# A minibinder against a DUF6291 domain-containing protein

The binder covered a mostly helical surface on its target, a DUF6291 domain-containing protein from Eubacteriales, where polar and charged side chains surrounded a hydrophobic patch. All structures and binding outcomes here were computed, and none was measured in an assay.

Target sequence: MRNEKKSFLIYFDNAPMINGLPPEQRGWLFSALLDYGSRVSRENLTSETALSLYPQLDSQAQMVFRFIASTIDRDTQRWLQRQRAGEERRRTREGERPSSSAACSAQALQEQAERERLRRVLELSKGIQ

Starting 71-residue binder: SEDVEELKRLFAEYLDENQMRGVEEVEDPNQLKNVYEYVVARYGRIAKSEKELERLREWAKRAREVLRRLQ

The target's Met17, Met63 and Phe67 formed the patch. Binder helix 2 reached the target's Ser47, Glu48, Arg66 and Ser70 beside it, while helix 3 ran past the target's Gln60, Pro16 and Asp13. Each step modified the running best, initially the starting design.

## Helix 2 and its neighbors

Step 1 made R21K and Q31P. Binder Arg21 had formed a salt bridge with target Glu48, and binder Gln31 had rested against target Gln60. In terms of predicted binding, the pair improved on the running best and was kept. Lys21 held the bridge and also met target Arg66, Pro31 stayed against Gln60, and binder Val26 reached target Met63. The added packing may have helped, though neither change was isolated.

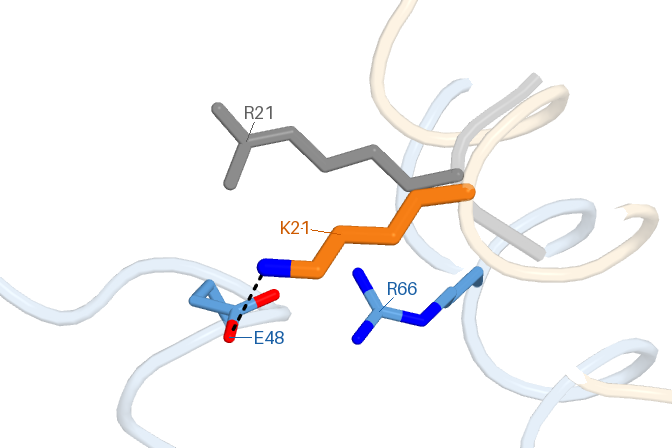
R21K beside target Glu48 and Arg66, with the old side chain gray, the new one orange and target residues blue. Throughout, dashed lines are the polar contacts of just the one model drawn; some don't hold up in repeat predictions, and the text doesn't count them.

Step 2 made Q19Y and K21S. Binder Gln19 had lain against target Phe67 and Ser70, and Lys21 against target Glu48 and Arg66. Next to the running best, the variant was predicted to bind far worse and was dropped. It had no reliable placement. Tyrosine may have crowded the site, while serine could not supply a salt bridge.

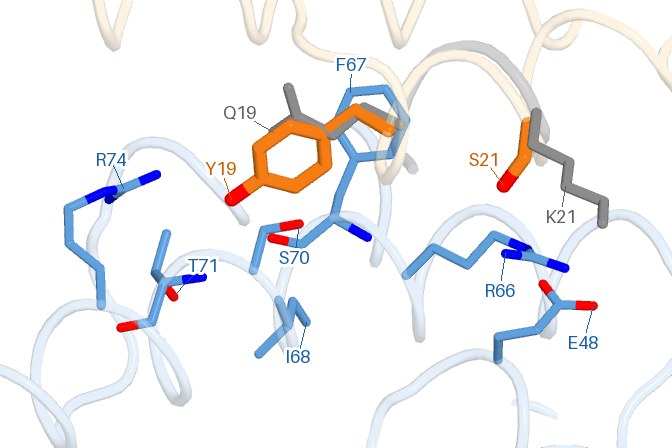
Q19Y and K21S, overlaid on the earlier pose, with target Glu48, Arg66, Phe67 and Ser70.

Step 3 combined D16E and R42Y. Binder Asp16 had grazed target Ser70, while binder Arg42 had touched target Asp13, close to the target's like-charged Arg74. The prediction marked the pair as strongly affinity-reducing, and it was discarded. No dependable complex emerged. The longer acid or the bulky ring may have cost more than relieving the repulsion gained.

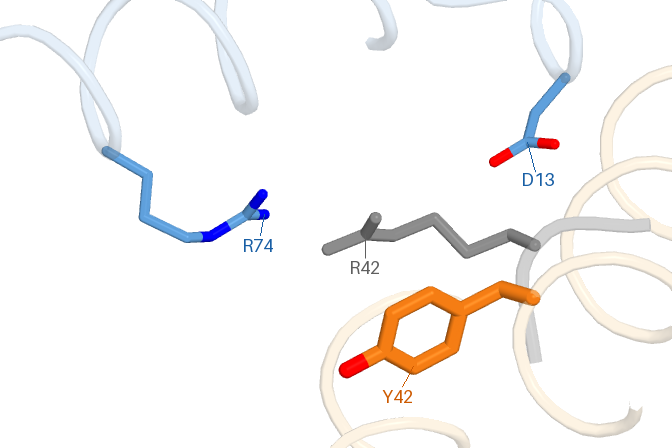
R42Y, overlaid on the earlier pose, with target Asp13 and Arg74.

Step 4 introduced N18Q, V26P and V35A. Binder Asn18 had hydrogen-bonded to target Ser47, Arg66 and Ser70. Both valines had touched target Met63, and Val35 also Phe67. Computed binding showed a large decrease, so the running best stood. The binder's position became uncertain. A longer amide, a constrained loop or thinner hydrophobic packing could each have been responsible.

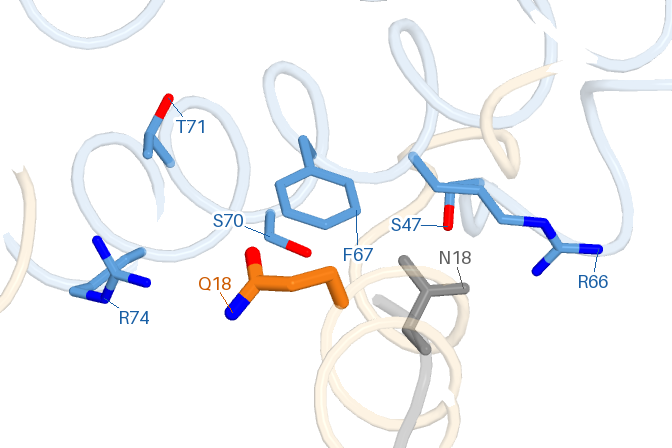
N18Q, overlaid on the earlier pose, with target Ser47, Arg66 and Ser70.

Step 5 tried N18W, V35Y and E37F. Binder Asn18 and Val35 had held those same contacts, and binder Glu37 had leaned on target Pro16. What the changes did was sharply reduce expected binding, and they were dropped. No trustworthy pose resulted, possibly because the large rings did not fit.

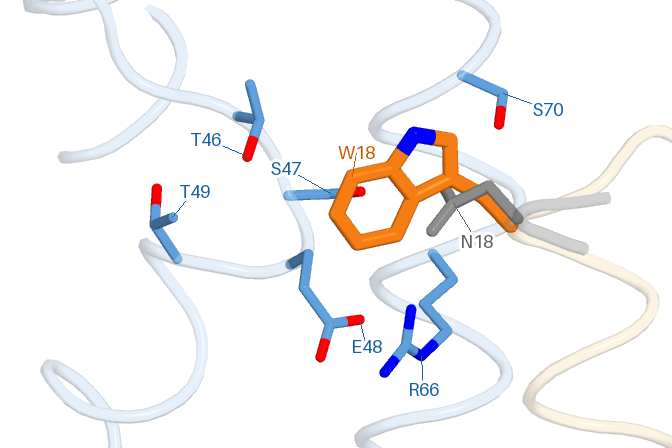
N18W, overlaid on the earlier pose, with target Ser47, Glu48, Arg66 and Ser70.

## The charged rim and the Phe67 patch

Step 6 made E25K and R45M. Binder Glu25 had only brushed target Ser59 and Arg66, while Arg45 had formed a salt bridge with target Asp13. For predicted binding, this was neither a clear gain nor a clear loss, and the running best stayed. Lys25 sat near the like charge of Arg66, and Met45 made no lasting contact. The lost bridge therefore seemed dispensable.

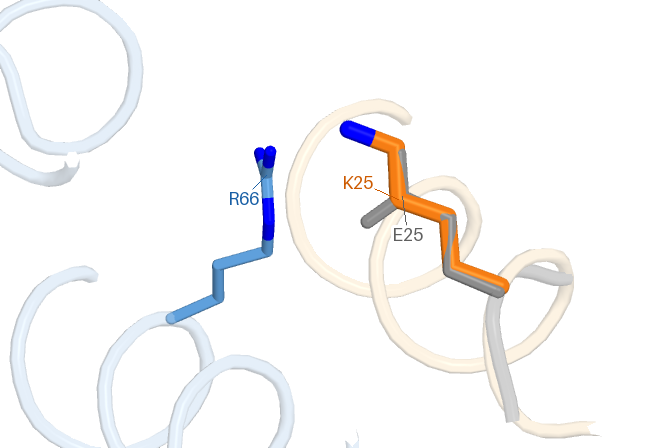
E25K near target Arg66, with the old binder overlaid on the new pose.

Step 7 paired P31S with Y38L. Binder Pro31 had touched target Gln60, and Tyr38 had covered target Asp13, Met17 and Phe67. Compared with the running best, the variant was predicted to bind worse and was not kept. In a shifted pose, Ser31 scarcely reached Gln60, and Leu38 retained Met17 and Phe67 but lost Asp13. Binder Arg42 traded its proximity to target Arg74 for a bridge to Asp13, which apparently did not compensate for the reduced packing.

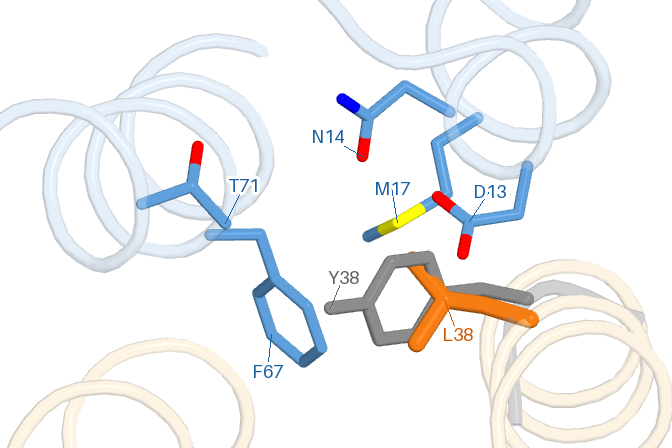
Y38L with target Asp13, Asn14, Met17 and Phe67.

Step 8 made Q19G and K21R, where the binder had touched target Phe67 and Ser70, and target Glu48 and Arg66, respectively. The pair was computed to be strongly affinity-reducing and was set aside. The binder could not be placed with confidence. Because Arg21 had been accommodated in the starting design, suspicion fell on glycine, which removes side-chain packing and tends to loosen helices.

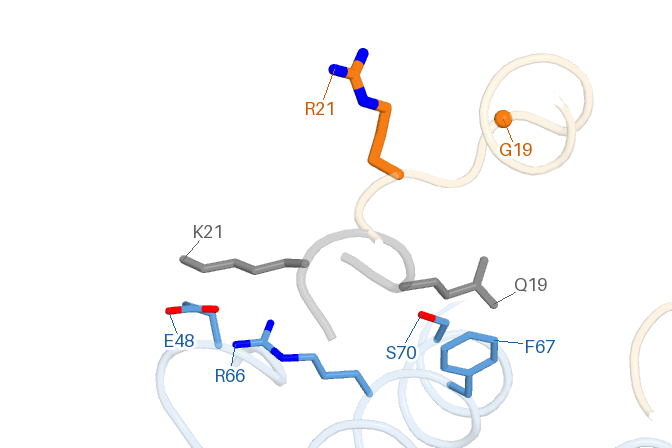
K21R and Q19G, overlaid on the earlier pose, with target Glu48, Arg66, Phe67 and Ser70.

## Around target Arg66 and Ser70

Step 9 combined N18S, E27D and N34K. Binder Asn18 had bonded to target Ser47, Arg66 and Ser70, Glu27 had lacked a steady partner, and Asn34 had touched target Pro16 and Met17. Predicted binding increased, and this became the running best. The pose shifted, with Ser18 still hydrogen-bonded to Ser47 and Arg66, Lys34 against Pro16 and Met17, and Asp27 unengaged. These contacts did not explain the gain.

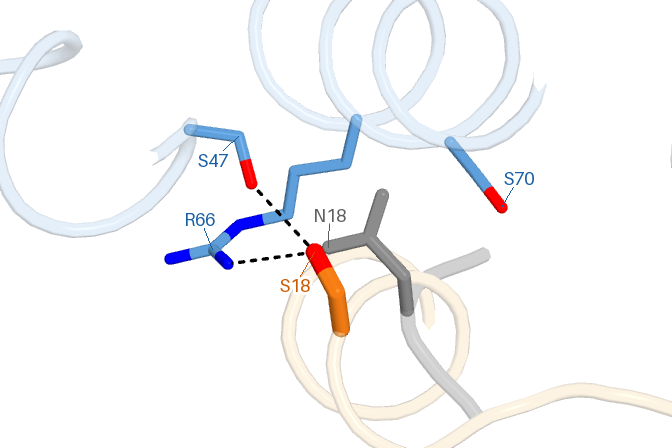
N18S with target Ser47, Arg66 and Ser70.

Step 10 tried Q19D and R45Y. Binder Gln19 had rested on target Phe67 and Ser70, and Arg45 had bridged to target Asp13. Their effect was to cut predicted binding severely, and neither was kept. No credible arrangement emerged. Since losing the bridge had been tolerated in step 6, aspartate's short reach or tyrosine's bulk seemed likelier causes.

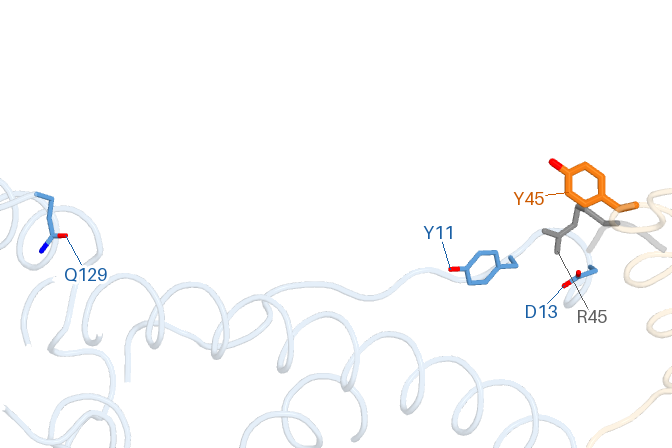
R45Y with target Tyr11, Asp13 and Gln129.

Step 11 introduced Q19I, G22M and K48Q. Binder Gln19 had met target Phe67 and Ser70, Gly22 had skimmed target Met63 and Arg66, and Lys48 had made no stable contact. In modelled binding, this was a large setback from the running best, which remained. The pose was unresolved. Branching at position 19, or a side chain where glycine had allowed close approach, may have obstructed helix 2.

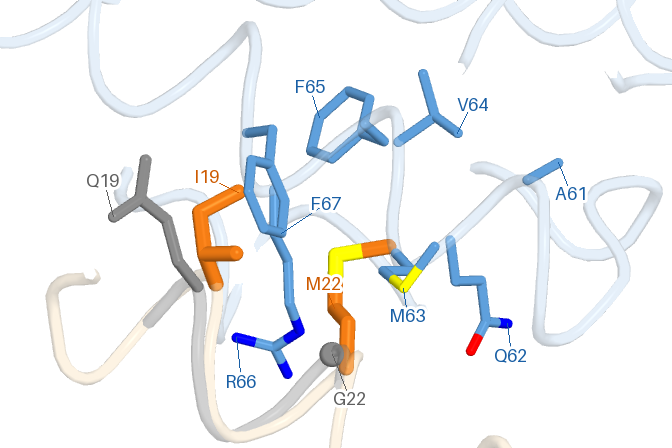
Q19I and G22M, overlaid on the earlier pose, with target Met63, Arg66 and Phe67.

## The face of helix 3

Step 12 made P31T, E37L and R42N. The old binder residues had touched target Gln60, Pro16 and Asp13, respectively, with Arg42 also near target Arg74. The variant was predicted to bind about as well as the running best and was not adopted. As the pose shifted, Thr31 met target Met63, which binder Val26 lost, and Leu37 stayed on Pro16. Asn42 made a backbone hydrogen bond with Asp13, and binder Arg45 reached target Tyr11. These exchanges may have roughly cancelled.

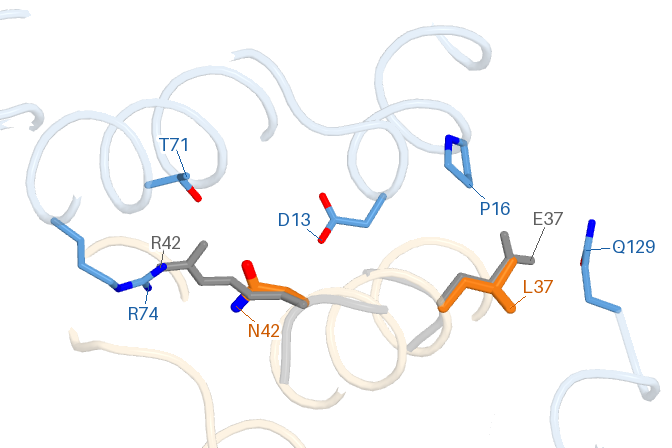
R42N and E37L with target Asp13, Pro16 and Arg74, the old binder overlaid on the new pose.

Step 13 paired G22W with Y38R. Binder Gly22 had lightly touched target Met63 and Arg66, and Tyr38 had spanned target Asp13, Asn14, Met17 and Phe67. The prediction classed the pair as heavily affinity-reducing, and it was dropped. No reliable complex formed. Tryptophan may have lacked room, and arginine may have put charge against the hydrophobic patch.

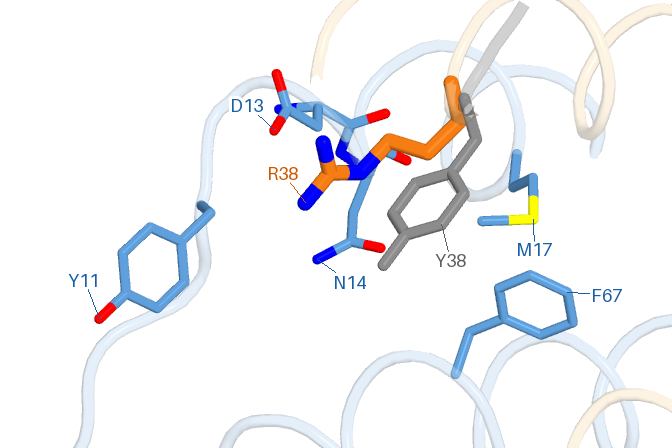
Y38R, overlaid on the earlier pose, with target Asp13, Asn14, Met17 and Phe67.

## Around target Glu48 and Arg74

Step 14 combined D16T, K21E and E25D. Binder Asp16 had hydrogen-bonded to target Ser70, Lys21 had engaged target Glu48 and Arg66, and Glu25 had grazed target Ser59. Computed binding fell steeply, and the running best stood. In a shifted pose, Thr16 and Asp25 lacked steady contacts, while Glu21 bridged to Arg66 but sat near Glu48. Binder Gln19 gained a hydrogen bond to Ser70, and binder Val23 replaced Val26 against target Met63. Repulsion from Glu48 and loss of the Asp16 bond plausibly outweighed the gains.

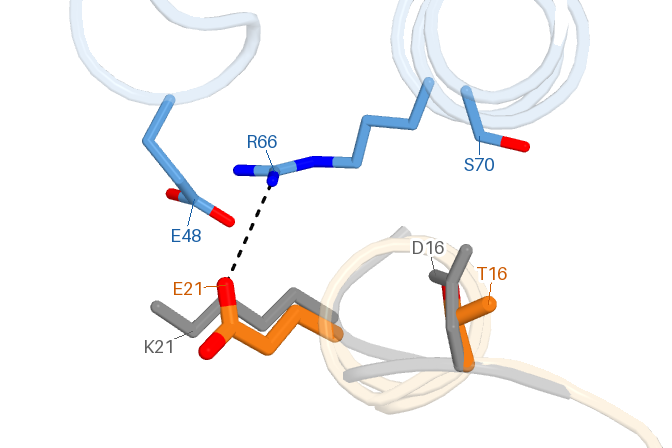
K21E and D16T with target Glu48, Arg66 and Ser70.

Step 15 made Q19E and V39M. Binder Gln19 had lain against target Phe67 and Ser70, while Val39 had made no regular target contact. What the pair did was boost predicted binding, and it became the running best. Glu19 kept both contacts, Met39 remained unengaged, and in the shifted pose binder Asp16 gained a salt bridge with target Arg74. That bridge may have helped, though neither change could be credited alone.

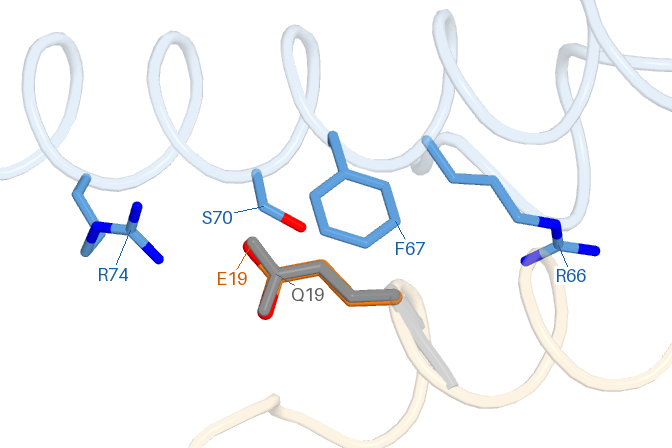
Q19E with target Arg66, Phe67, Ser70 and Arg74.

Step 16 tried K21W and Y38K. Binder Lys21 had engaged target Glu48 and Arg66, and Tyr38 had covered target Asp13, Asn14, Met17 and Phe67. In terms of predicted binding, the variant fell far behind the running best and was discarded. Its placement was uncertain, perhaps because a salt bridge and broad aromatic packing were removed together.

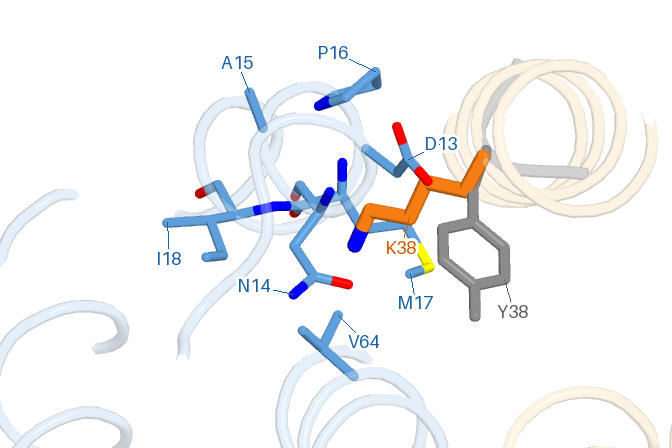
Y38K, overlaid on the earlier pose, with target Asp13, Asn14, Pro16 and Met17.

## The whole interface

The overall best came from step 15 and was predicted to bind far better than the start. It carried N18S, Q19E, R21K, E27D, Q31P, N34K and V39M.

Final sequence: SEDVEELKRLFAEYLDESEMKGVEEVDDPNPLKKVYEYMVARYGRIAKSEKELERLREWAKRAREVLRRLQ

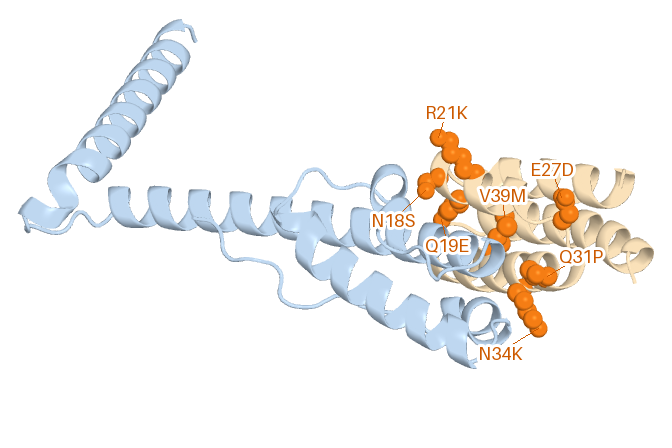
The final complex, with the target pale blue, the binder pale orange and side chains that differ from the start as orange spheres.

The predictions favored covering target Phe67, Met63 and Met17 with binder Leu15, Val23, Val26, Val35 and an aromatic Tyr38. Beside that patch, they favored Asp16 for target Ser70 and Arg74, a small hydrogen-bonding residue at 18 for target Ser47 and Arg66, glutamate or glutamine at 19, and a positive charge at 21 facing target Glu48. Binder positions 25, 31, 37, 42 and 45 tolerated some substitutions.

They disfavored designs with bulk at 18 or 22, a differently shaped side chain at 16, 19 or 35, no positive charge at 21, or no ring at 38. Because every step combined changes, these preferences for single positions remained inferences.